# Nanobody variants against a cupin domain-containing protein from Listeria monocytogenes

Target, the Listeria monocytogenes cupin domain-containing protein: MLLKTMNNKLVRDNSHKWGEFLEVPVTERFIMRSIRIFDGGKSSIHRHETTELLTVESGTIICLKGFGEANLIEYILNEGDTIFIDAFEWHRIEYVKGEFKEENVSFAQIVELMFGDNKNGDYFIDRFKDAKPSKKWLSR

Starting nanobody, numbered sequentially rather than by an antibody scheme: QLQLVESGGGLVQAGGSMRLSCAASGSFPYSVDGWHRQAPGKQRELVAAIYRDFTFYDDSVKGRFTISRDNTKNTVYLQMNSLKVEDTAVYYCARWVFGDYPILYWGQGTQVTVSS

This is the structural model for those sequences.
């Protein structure tokens, strides 16, 4: 018998022009997300108290991360690659068009595991604002 | 429909060891697997997770517990060493299966009781 002592609600967030995600808040200190980052999409550069593991399920992304606002390092992540983001480490993800020119793939798919408390929310760097995809992307 | 069945729980003395198993009724090559526990009066908390070659452990069990997965048996294990009374809880395995309709599955739980 499957016993549900916690709510298995999926939380959908499609409020971002760079992408969308489905979130499973498994516990107050453990959240899983399935993220789609759209063609041309770039998240904001941000940091938060939680640590993260990001794994690329399909497609290719660049993750920029680091502790110095001016000294972020680019990491190219292909399918199967995982990157760890430390607590309060600045980071951003960006879609990268793959070498395949796959006509039926318009996003990269990412699994994100987030650990710890996020009481104070996100901190942002204004000068690296999100790229906004065209409405043509969003209609795909 | 995926079913998860935990086994291996029971009574153990402090300082002892125990291995939990979570057998799944189907093969899903891409999933996040984990063990969670819930002590009386507390919220369910993550103990350990495994995805591909990567593992995560809560600080309270790091160095004492090991999560592993046998893909040929579609089974996830939690080896628990140096058990403490505060490890007493119901342990649940969980599997998050990806796809167009991602689903989080829970097992029924197995009681682990650590006596002093």
């Amino acid at each position: 018998m499957l016993l549900k002592t916690m709510n298995n609600k999926l939380v959908r967030d499609n409020s971002h022009k760079w992408g969308e995600f489905l979130e499973v808040p498994v516990t107050e200190r453990f959240i899983m997300r399935s993220i789609r980052i759209f063609d041309g999409g770039k998240s904001s550069i941000h940091r938060h108290e939680t640590t993260e593991l990001l794994t690329v399920e399909s497609g290719t992304i660049i993750c920029l991360k680091g502790f110095g606002e001016a000294n972020l390092i680019e990491y190219i992540l292909n399918e199967g690659d995982t990157i760890f983001i430390d607590a309060f480490e600045w980071h951003r993800i960006e879609y990268v068009k793959g070498e395949f020119k796959e006509e039926n793939v318009s996003f990269a798919q990412i699994v994100e595991l987030m650990f710890g408390d996020n009481k104070n929310g996100d901190y942002f760097i204004d000068r690296f604002k999100d790229a906004k995809p065209s409405k043509k992307w969003l209609s795909r | 429909q995926l079913q998860l069945v935990e086994s291996g729980g029971g009574l153990v003395q402090a300082g002892g060891s125990m291995r939990l198993s979570c057998a799944a009724s189907g093969s899903f090559p891409y999933s996040v697997d984990g063990w969670h526990r819930q002590a009386p009066g507390k919220q369910r908390e993550l103990v350990a997770a495994i995805y591909r070659d990567f593992t995560f452990y809560d600080d309270s069990v790091k160095g004492r517990f090991t999560i592993s997965r046998d893909n040929t048996k579609n089974t996830v294990y939690l080896q628990m060493n140096s058990l403490k009374v505060e490890d007493t809880a119901v342990y649940y395995c969980a599997r998050w299966v990806f796809g167009d309709y991602p689903i989080l599955y829970w097992g029924q739980g197995t009681q682990v009781t650590v006596s002093s």

All structures and binding changes described here are computational predictions, not measurements.

## Round 1: V32I, R52S, F56W

With V32I in CDR1 and R52S and F56W in CDR2, predicted affinity probably sinks below that of the starting design, which remains the baseline. In the baseline, Val32 rests on target Met32 and Leu113, Arg52 on target Thr55, and Phe56 on target Phe115. The variant cannot be placed reliably, so crowding by the two larger side chains is only a possibility.

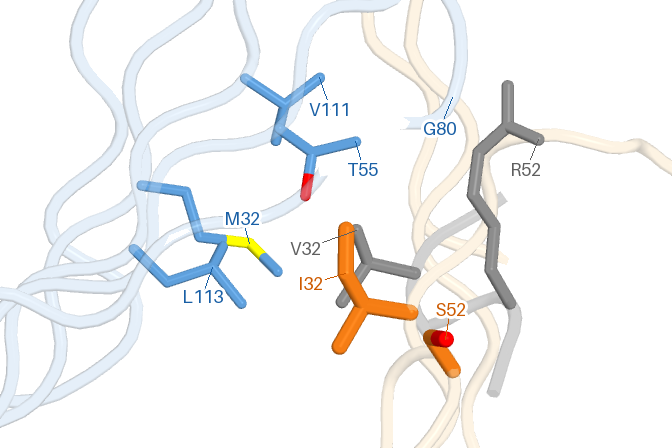
V32I and R52S (old side chains gray, new orange) with target Met32, Thr55 and Leu113 (blue). Each close-up shows one of several predicted models, with close polar atoms joined by dashes; the description keeps to bonds found in a majority of the models.

## Round 2: F54H, P102Y, L104Y

Following F54H in CDR2 and P102Y and L104Y in CDR3, the nanobody is predicted to bind more weakly. The baseline sets Phe54 against target Thr82 and Pro102 against target Leu22, while its Leu104 only grazes the surface. Two tyrosines may be too bulky here, but no dependable pose shows where they go.

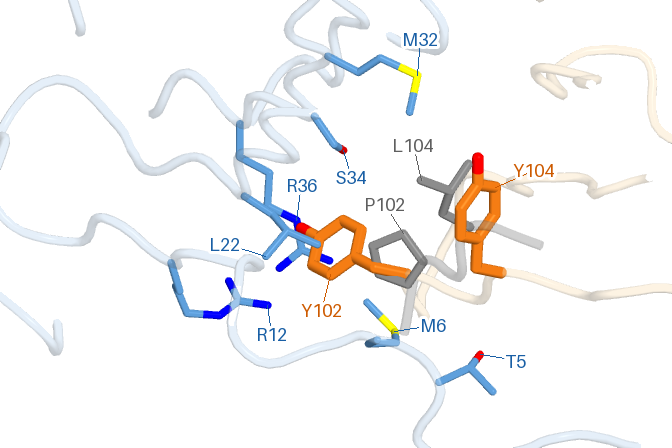
P102Y and L104Y with target Met6, Leu22 and Met32.

## Round 3: D53G, W96Y, G99S

By the model's reckoning, D53G in CDR2 with W96Y and G99S in CDR3 gives about as good a binder as the baseline. Binder positions 53 and 99 make no steady contact before or after. Trp96 covers target Val24, Met32, Arg33 and Ser34, of which the smaller tyrosine keeps only Met32. A shift in pose brings binder Pro102 onto target Leu10, perhaps compensating. The edits are not kept.

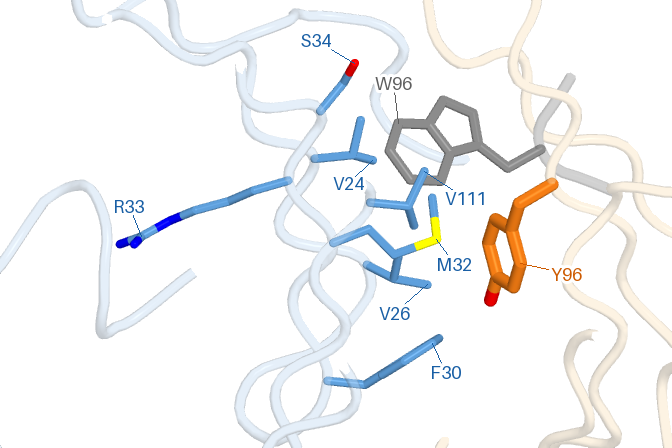
W96Y with target Val24, Met32, Arg33 and Ser34.

## Round 4: V32D, F54N, F56M

The V32D, F54N, F56M variant's predicted affinity probably falls far below the baseline's. Its pose is uncertain, but aspartate would put a charge where binder Val32 meets the nonpolar target residues Met32 and Leu113. Burying that charge is likely costly, as may be removing the rings that lie on target Thr82 and Phe115.

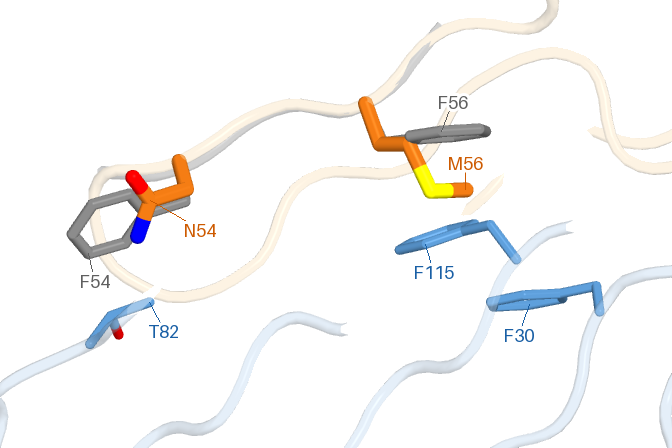
F56M and F54N laid onto the baseline pose, with target Phe30, Thr82 and Phe115.

## Round 5: Y51L, F98L, L104D

Following Y51L in CDR2 and F98L and L104D in CDR3, the nanobody is expected to bind about as strongly as before. In a shifted pose, Leu51 keeps target Thr55 and trades Val111 for Leu113, while Leu98 keeps target Val111 and adds Met32. Binder Asp104 hydrogen-bonds to the backbone of target Met6, and binder Tyr30 reaches target Glu57 and Glu79. The leucines seem to preserve enough nonpolar contact, but the baseline is unchanged.

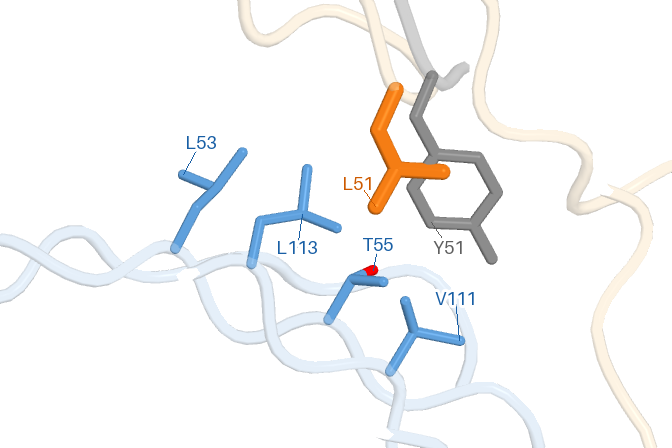
Y51L with target Leu53, Thr55, Val111 and Leu113.

## Round 6: R52Q, F98Y, L104F

The model rates the R52Q, F98Y, L104F variant a weaker binder than the baseline. The edits remove a charge beside target Thr55, add a hydroxyl to the ring on target Val111, and enlarge a loosely engaged CDR3 residue. Without a trustworthy pose, the cause stays unresolved.

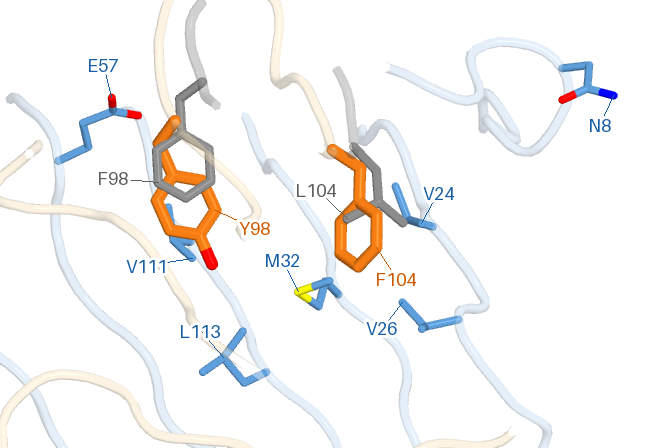
L104F and F98Y with target Val24, Val26, Met32 and Val111.

## Round 7: P29K, Y101G, P102I

With P29K in CDR1 and Y101G and P102I in CDR3, predicted affinity probably rises far above the baseline's. Binder Pro29 has no steady contact, whereas Lys29 forms a salt bridge with target Glu79. Where Pro102 lies on target Leu22, Ile102 spreads over target Leu10, Val24 and Ser34, a largely nonpolar patch suited to a branched hydrocarbon. Gly101 replaces an unengaged tyrosine and just brushes target Leu22.

The pose shifts, bringing binder Tyr30, Leu46 and Ala49 onto target Glu57, Thr27 and Phe30, respectively. The charge pair, wider packing and freer loop backbones may all contribute. This variant becomes the baseline.

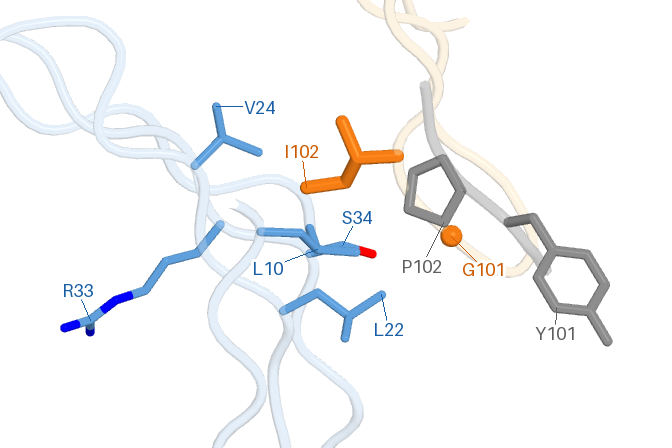
P102I and Y101G with target Leu10, Leu22, Val24 and Ser34.

## Round 8: V32F, F98M, G101M

Following V32F, F98M and G101M, modelled binding is weaker than the new baseline's. Binder Phe32 adds target Val26 and Phe30 to valine's contacts, Met98 retains target Met32 and Val111, and Met101 only skims target Leu10 and Leu22. However, the pose moves, parting binder Ala49 from target Phe30 and breaking a salt bridge between binder Asp59 and target Arg29. The bulkier Phe32 may gain local contact at the expense of overall fit.

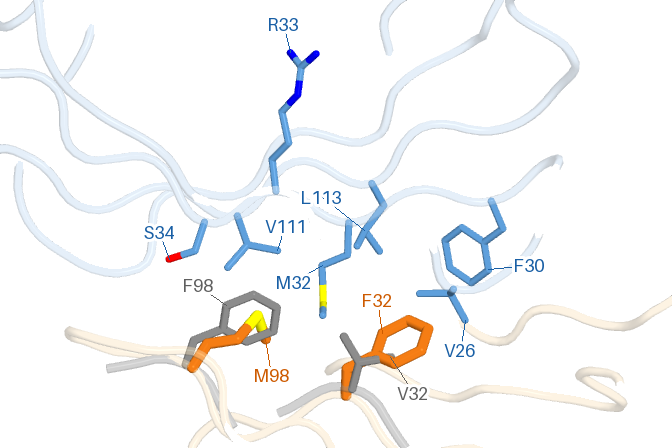
F98M and V32F with target Val26, Phe30, Met32 and Val111.

## Round 9: Y51F, F98V, L104N

By the model's reckoning, the Y51F, F98V, L104N variant is a far weaker binder than the baseline. Phe51 gives up tyrosine's hydrogen bond to target Thr55 but gains target Leu53 and Val111. The short Val98 loses target Met32, touching Ser34 and Val111. Asn104 lies on target Met6, forfeiting leucine's contacts with target Thr5 and Asn8, including a backbone hydrogen bond to Thr5. The binder's Asp59 salt bridge also goes. The CDR3 losses are a plausible cause, though no edit is isolated.

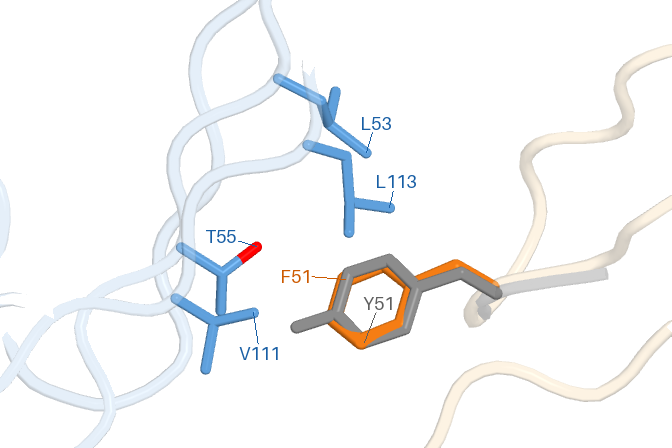
Y51F with target Leu53, Thr55, Val111 and Leu113.

## Round 10: Y30Q, R52H, F56W

The Y30Q, R52H, F56W variant's computed affinity probably drops below the baseline's. Gln30 and His52 both hydrogen-bond to target Glu57, but Tyr30's packing on target Thr55 and Arg52's hydrogen bond to the target Gly80 backbone disappear. Trp56, like phenylalanine, rests on target Phe115, and binder Asp59 again loses its salt bridge. The new polar contacts apparently do not repay these losses.

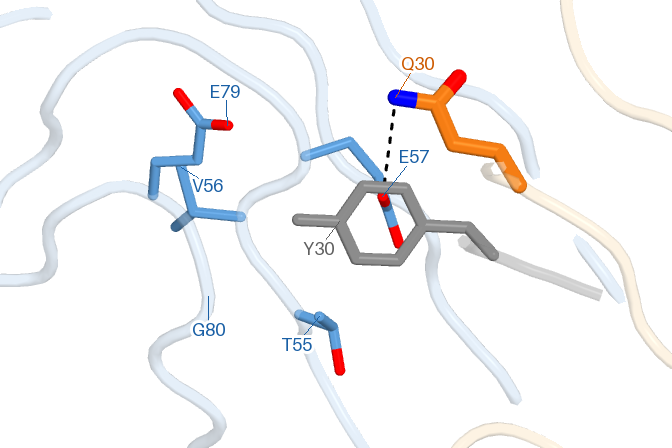
Y30Q with target Thr55, Glu57 and Glu79.

## Round 11: Y51F, F56V, Y105K

Following Y51F and F56V in CDR2 and Y105K in CDR3, the nanobody is predicted to bind more strongly. Phe51 again lacks the hydrogen bond to target Thr55 but nestles among target Leu53, Thr55, Val111 and Leu113, mostly nonpolar surroundings that suit a plain ring. Val56 still reaches target Phe115. Lys105 gives up tyrosine's contact with target Lys4 and finds no steady partner.

As the pose shifts, binder framework residues His36 and Arg44 gain hydrogen bonds to target Thr5. Binder Asp59 loses its salt bridge here too, so that pair seems dispensable. Because Y51F also appears in round 9, its companion edits evidently matter. All three edits enter the baseline.

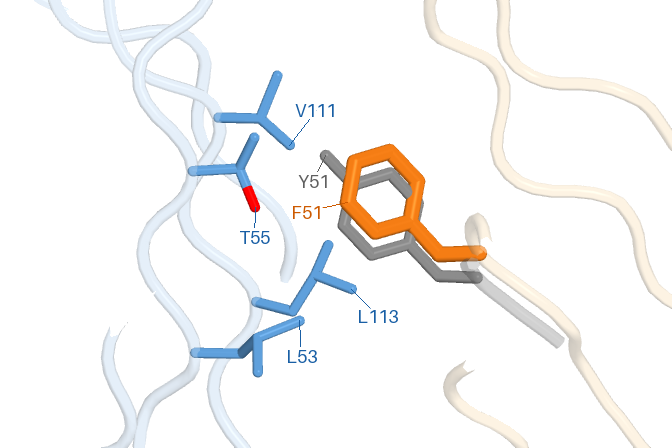
Y51F with target Leu53, Thr55, Val111 and Leu113.

## Round 12: F51Y, R52L, D100S

The model judges the F51Y, R52L, D100S variant a weaker binder than this baseline. Tyr51 loses target Thr55 and Val111. Leu52 cannot reproduce arginine's hydrogen bond to target Gly80, and neutral Ser100 gives up aspartate's salt bridge with target Arg36. Binder Tyr30 picks up a bond to target Gly80, but the backbone of binder Gly99 loses one to target Gln109. Reduced packing and lost polar anchors could both be responsible.

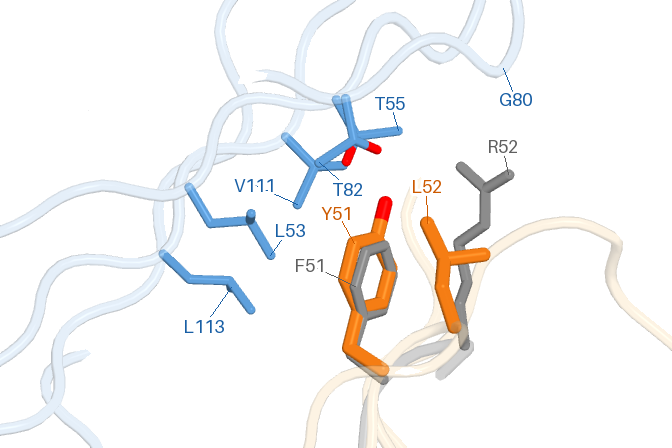
F51Y and R52L with target Thr55, Gly80 and Val111.

## Round 13: F51Y, R52K, V56F

With F51Y, R52K and V56F, predicted affinity probably sinks below the baseline's. Lys52 preserves the bond to target Gly80, and Phe56 the contact with target Phe115. As in round 12, Tyr51 misses target Val111 and binder Gly99 loses its bond to target Gln109. The repetition suggests that the hydroxyl fits this pose poorly, although neither round tests it alone.

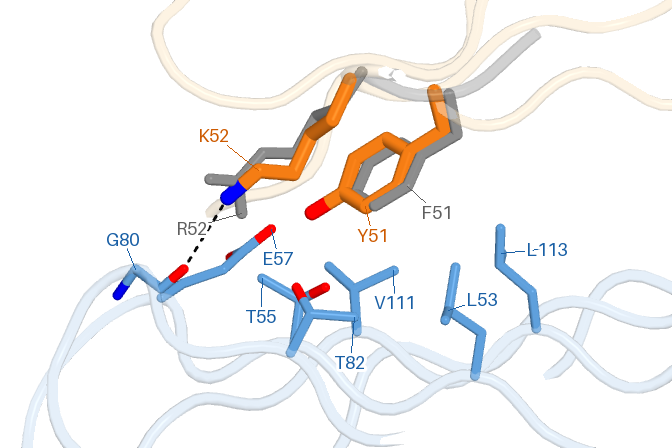
F51Y and R52K with target Leu53, Gly80 and Val111.

## Round 14: Y30H, F54M, F98W

Following Y30H, F54M and F98W, binding is expected to be much weaker. In the baseline, Tyr30 lies on target Thr55 and Glu57, Phe54 on target Leu53 and Thr82, and Phe98 on target Met32, Ser34 and Val111. Reshaping three aromatic contacts may spoil the fit across these strands, but the variant's placement is too uncertain to tell.

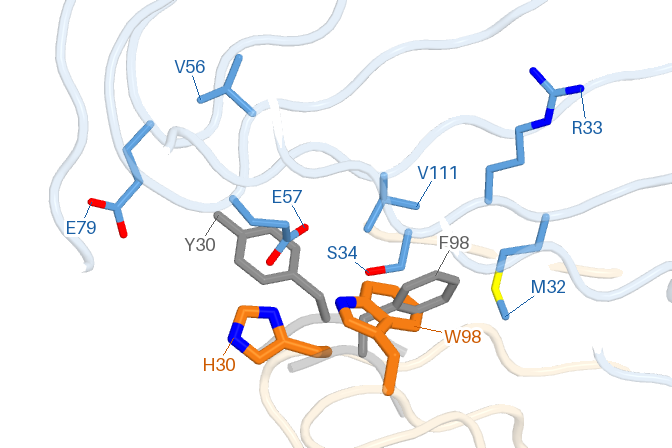
F98W and Y30H with target Met32, Ser34, Glu57 and Val111.

## Round 15: A49G, F51M, F98M

By the model's reckoning, the A49G, F51M, F98M variant binds far more weakly than the baseline. Glycine removes the methyl group that meets target Phe30, and flexible methionines replace both rings touching target Val111. No reliable pose emerges, so a loss of rigid nonpolar packing is an inference from chemistry alone.

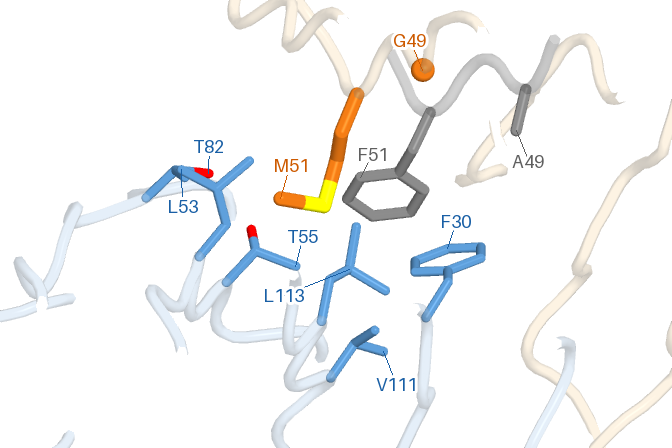
F51M and A49G with target Phe30, Leu53, Val111 and Leu113.

## Round 16: R52S, D58E, W96Q

The R52S, D58E, W96Q variant's predicted affinity probably falls far below the baseline's. The baseline's Arg52 and Asp58, both in CDR2, hydrogen-bond to the target backbone at Gly80 and Leu2, and its Trp96 covers target Val26 and Met32. The new contacts are unresolved, but serine likely lacks arginine's reach, and polar glutamine seems a poor substitute for a broad ring.

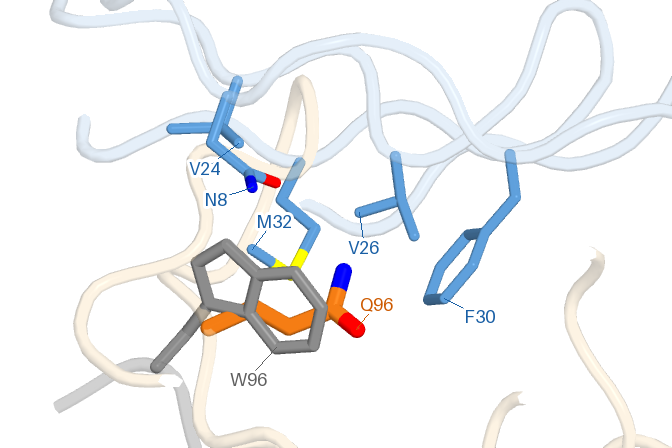
W96Q laid onto the baseline pose, with target Val24, Val26 and Met32.

## Round 17: D58Y, I102V, L104G

Following D58Y, I102V and L104G, the nanobody is predicted to bind more weakly. Tyr58 loses the hydrogen bond to target Leu2. Ile102 spans target Leu10, Leu22, Val24 and Ser34, whereas valine holds only Val24, and Gly104 gives up target Asn8. The pose shifts, and binder His36 and Arg44 lose their bonds to target Thr5. New contacts with target Phe30, Phe115 and Glu57 apparently fail to compensate.

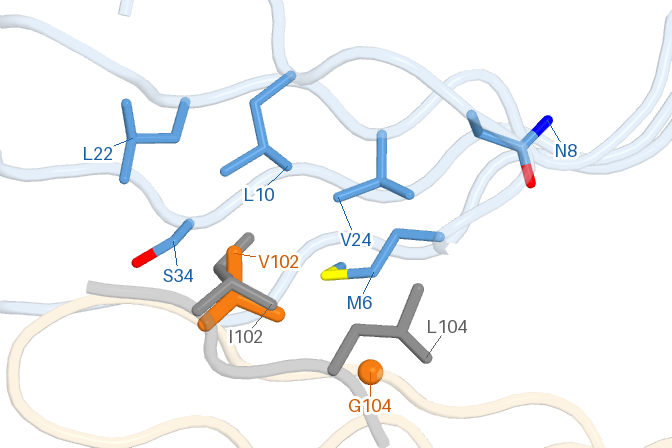
I102V and L104G with target Asn8, Leu10, Leu22 and Val24.

## The design with P29K, Y51F, F56V, Y101G, P102I and Y105K

The best design combines the edits of rounds 7 and 11. It has a confidently modelled interface and is predicted to bind far more strongly than the start.

Its sequence: QLQLVESGGGLVQAGGSMRLSCAASGSFKYSVDGWHRQAPGKQRELVAAIFRDFTVYDDSVKGRFTISRDNTKNTVYLQMNSLKVEDTAVYYCARWVFGDGIILKWGQGTQVTVSS

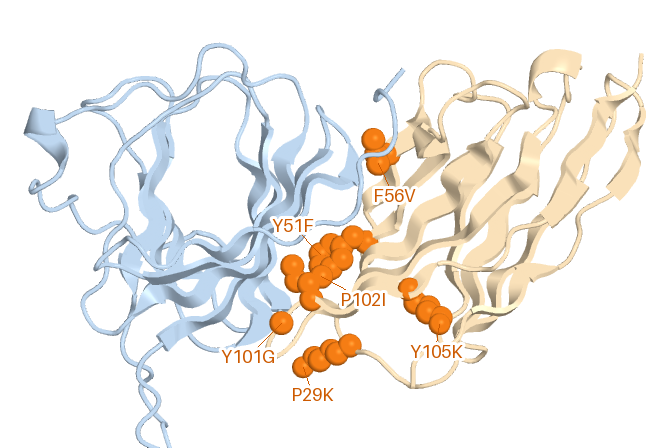
The whole complex, with the target pale blue, the binder pale orange and side chains that differ from the start as orange spheres.

## What the predictions favor

Since the edits come in groups, preferences at single positions are inferred. The predictions favor nonpolar coverage of the target's strands: binder Phe51 on target Leu53, Val111 and Leu113, binder Val32, Trp96 and Phe98 around target Met32, and binder Ile102 on target Leu22 and Val24. Binder Tyr30 and Phe54 extend this coverage, while valine suffices at binder position 56.

Around that core, they favor salt bridges from binder Lys29 and Asp100 to target Glu79 and Arg36, hydrogen bonds from binder Arg52 and Asp58 to the target backbone, and framework bonds to target Thr5.

Binder changes to avoid, each seen only in variants predicted to be weaker, include charge or extra bulk at 32, replacement of Arg52 or Phe54, tryptophan at 56, glutamine at 96, and shortening Ile102 to valine. Of the replacements tried for Phe98, only leucine appears in a variant that holds level.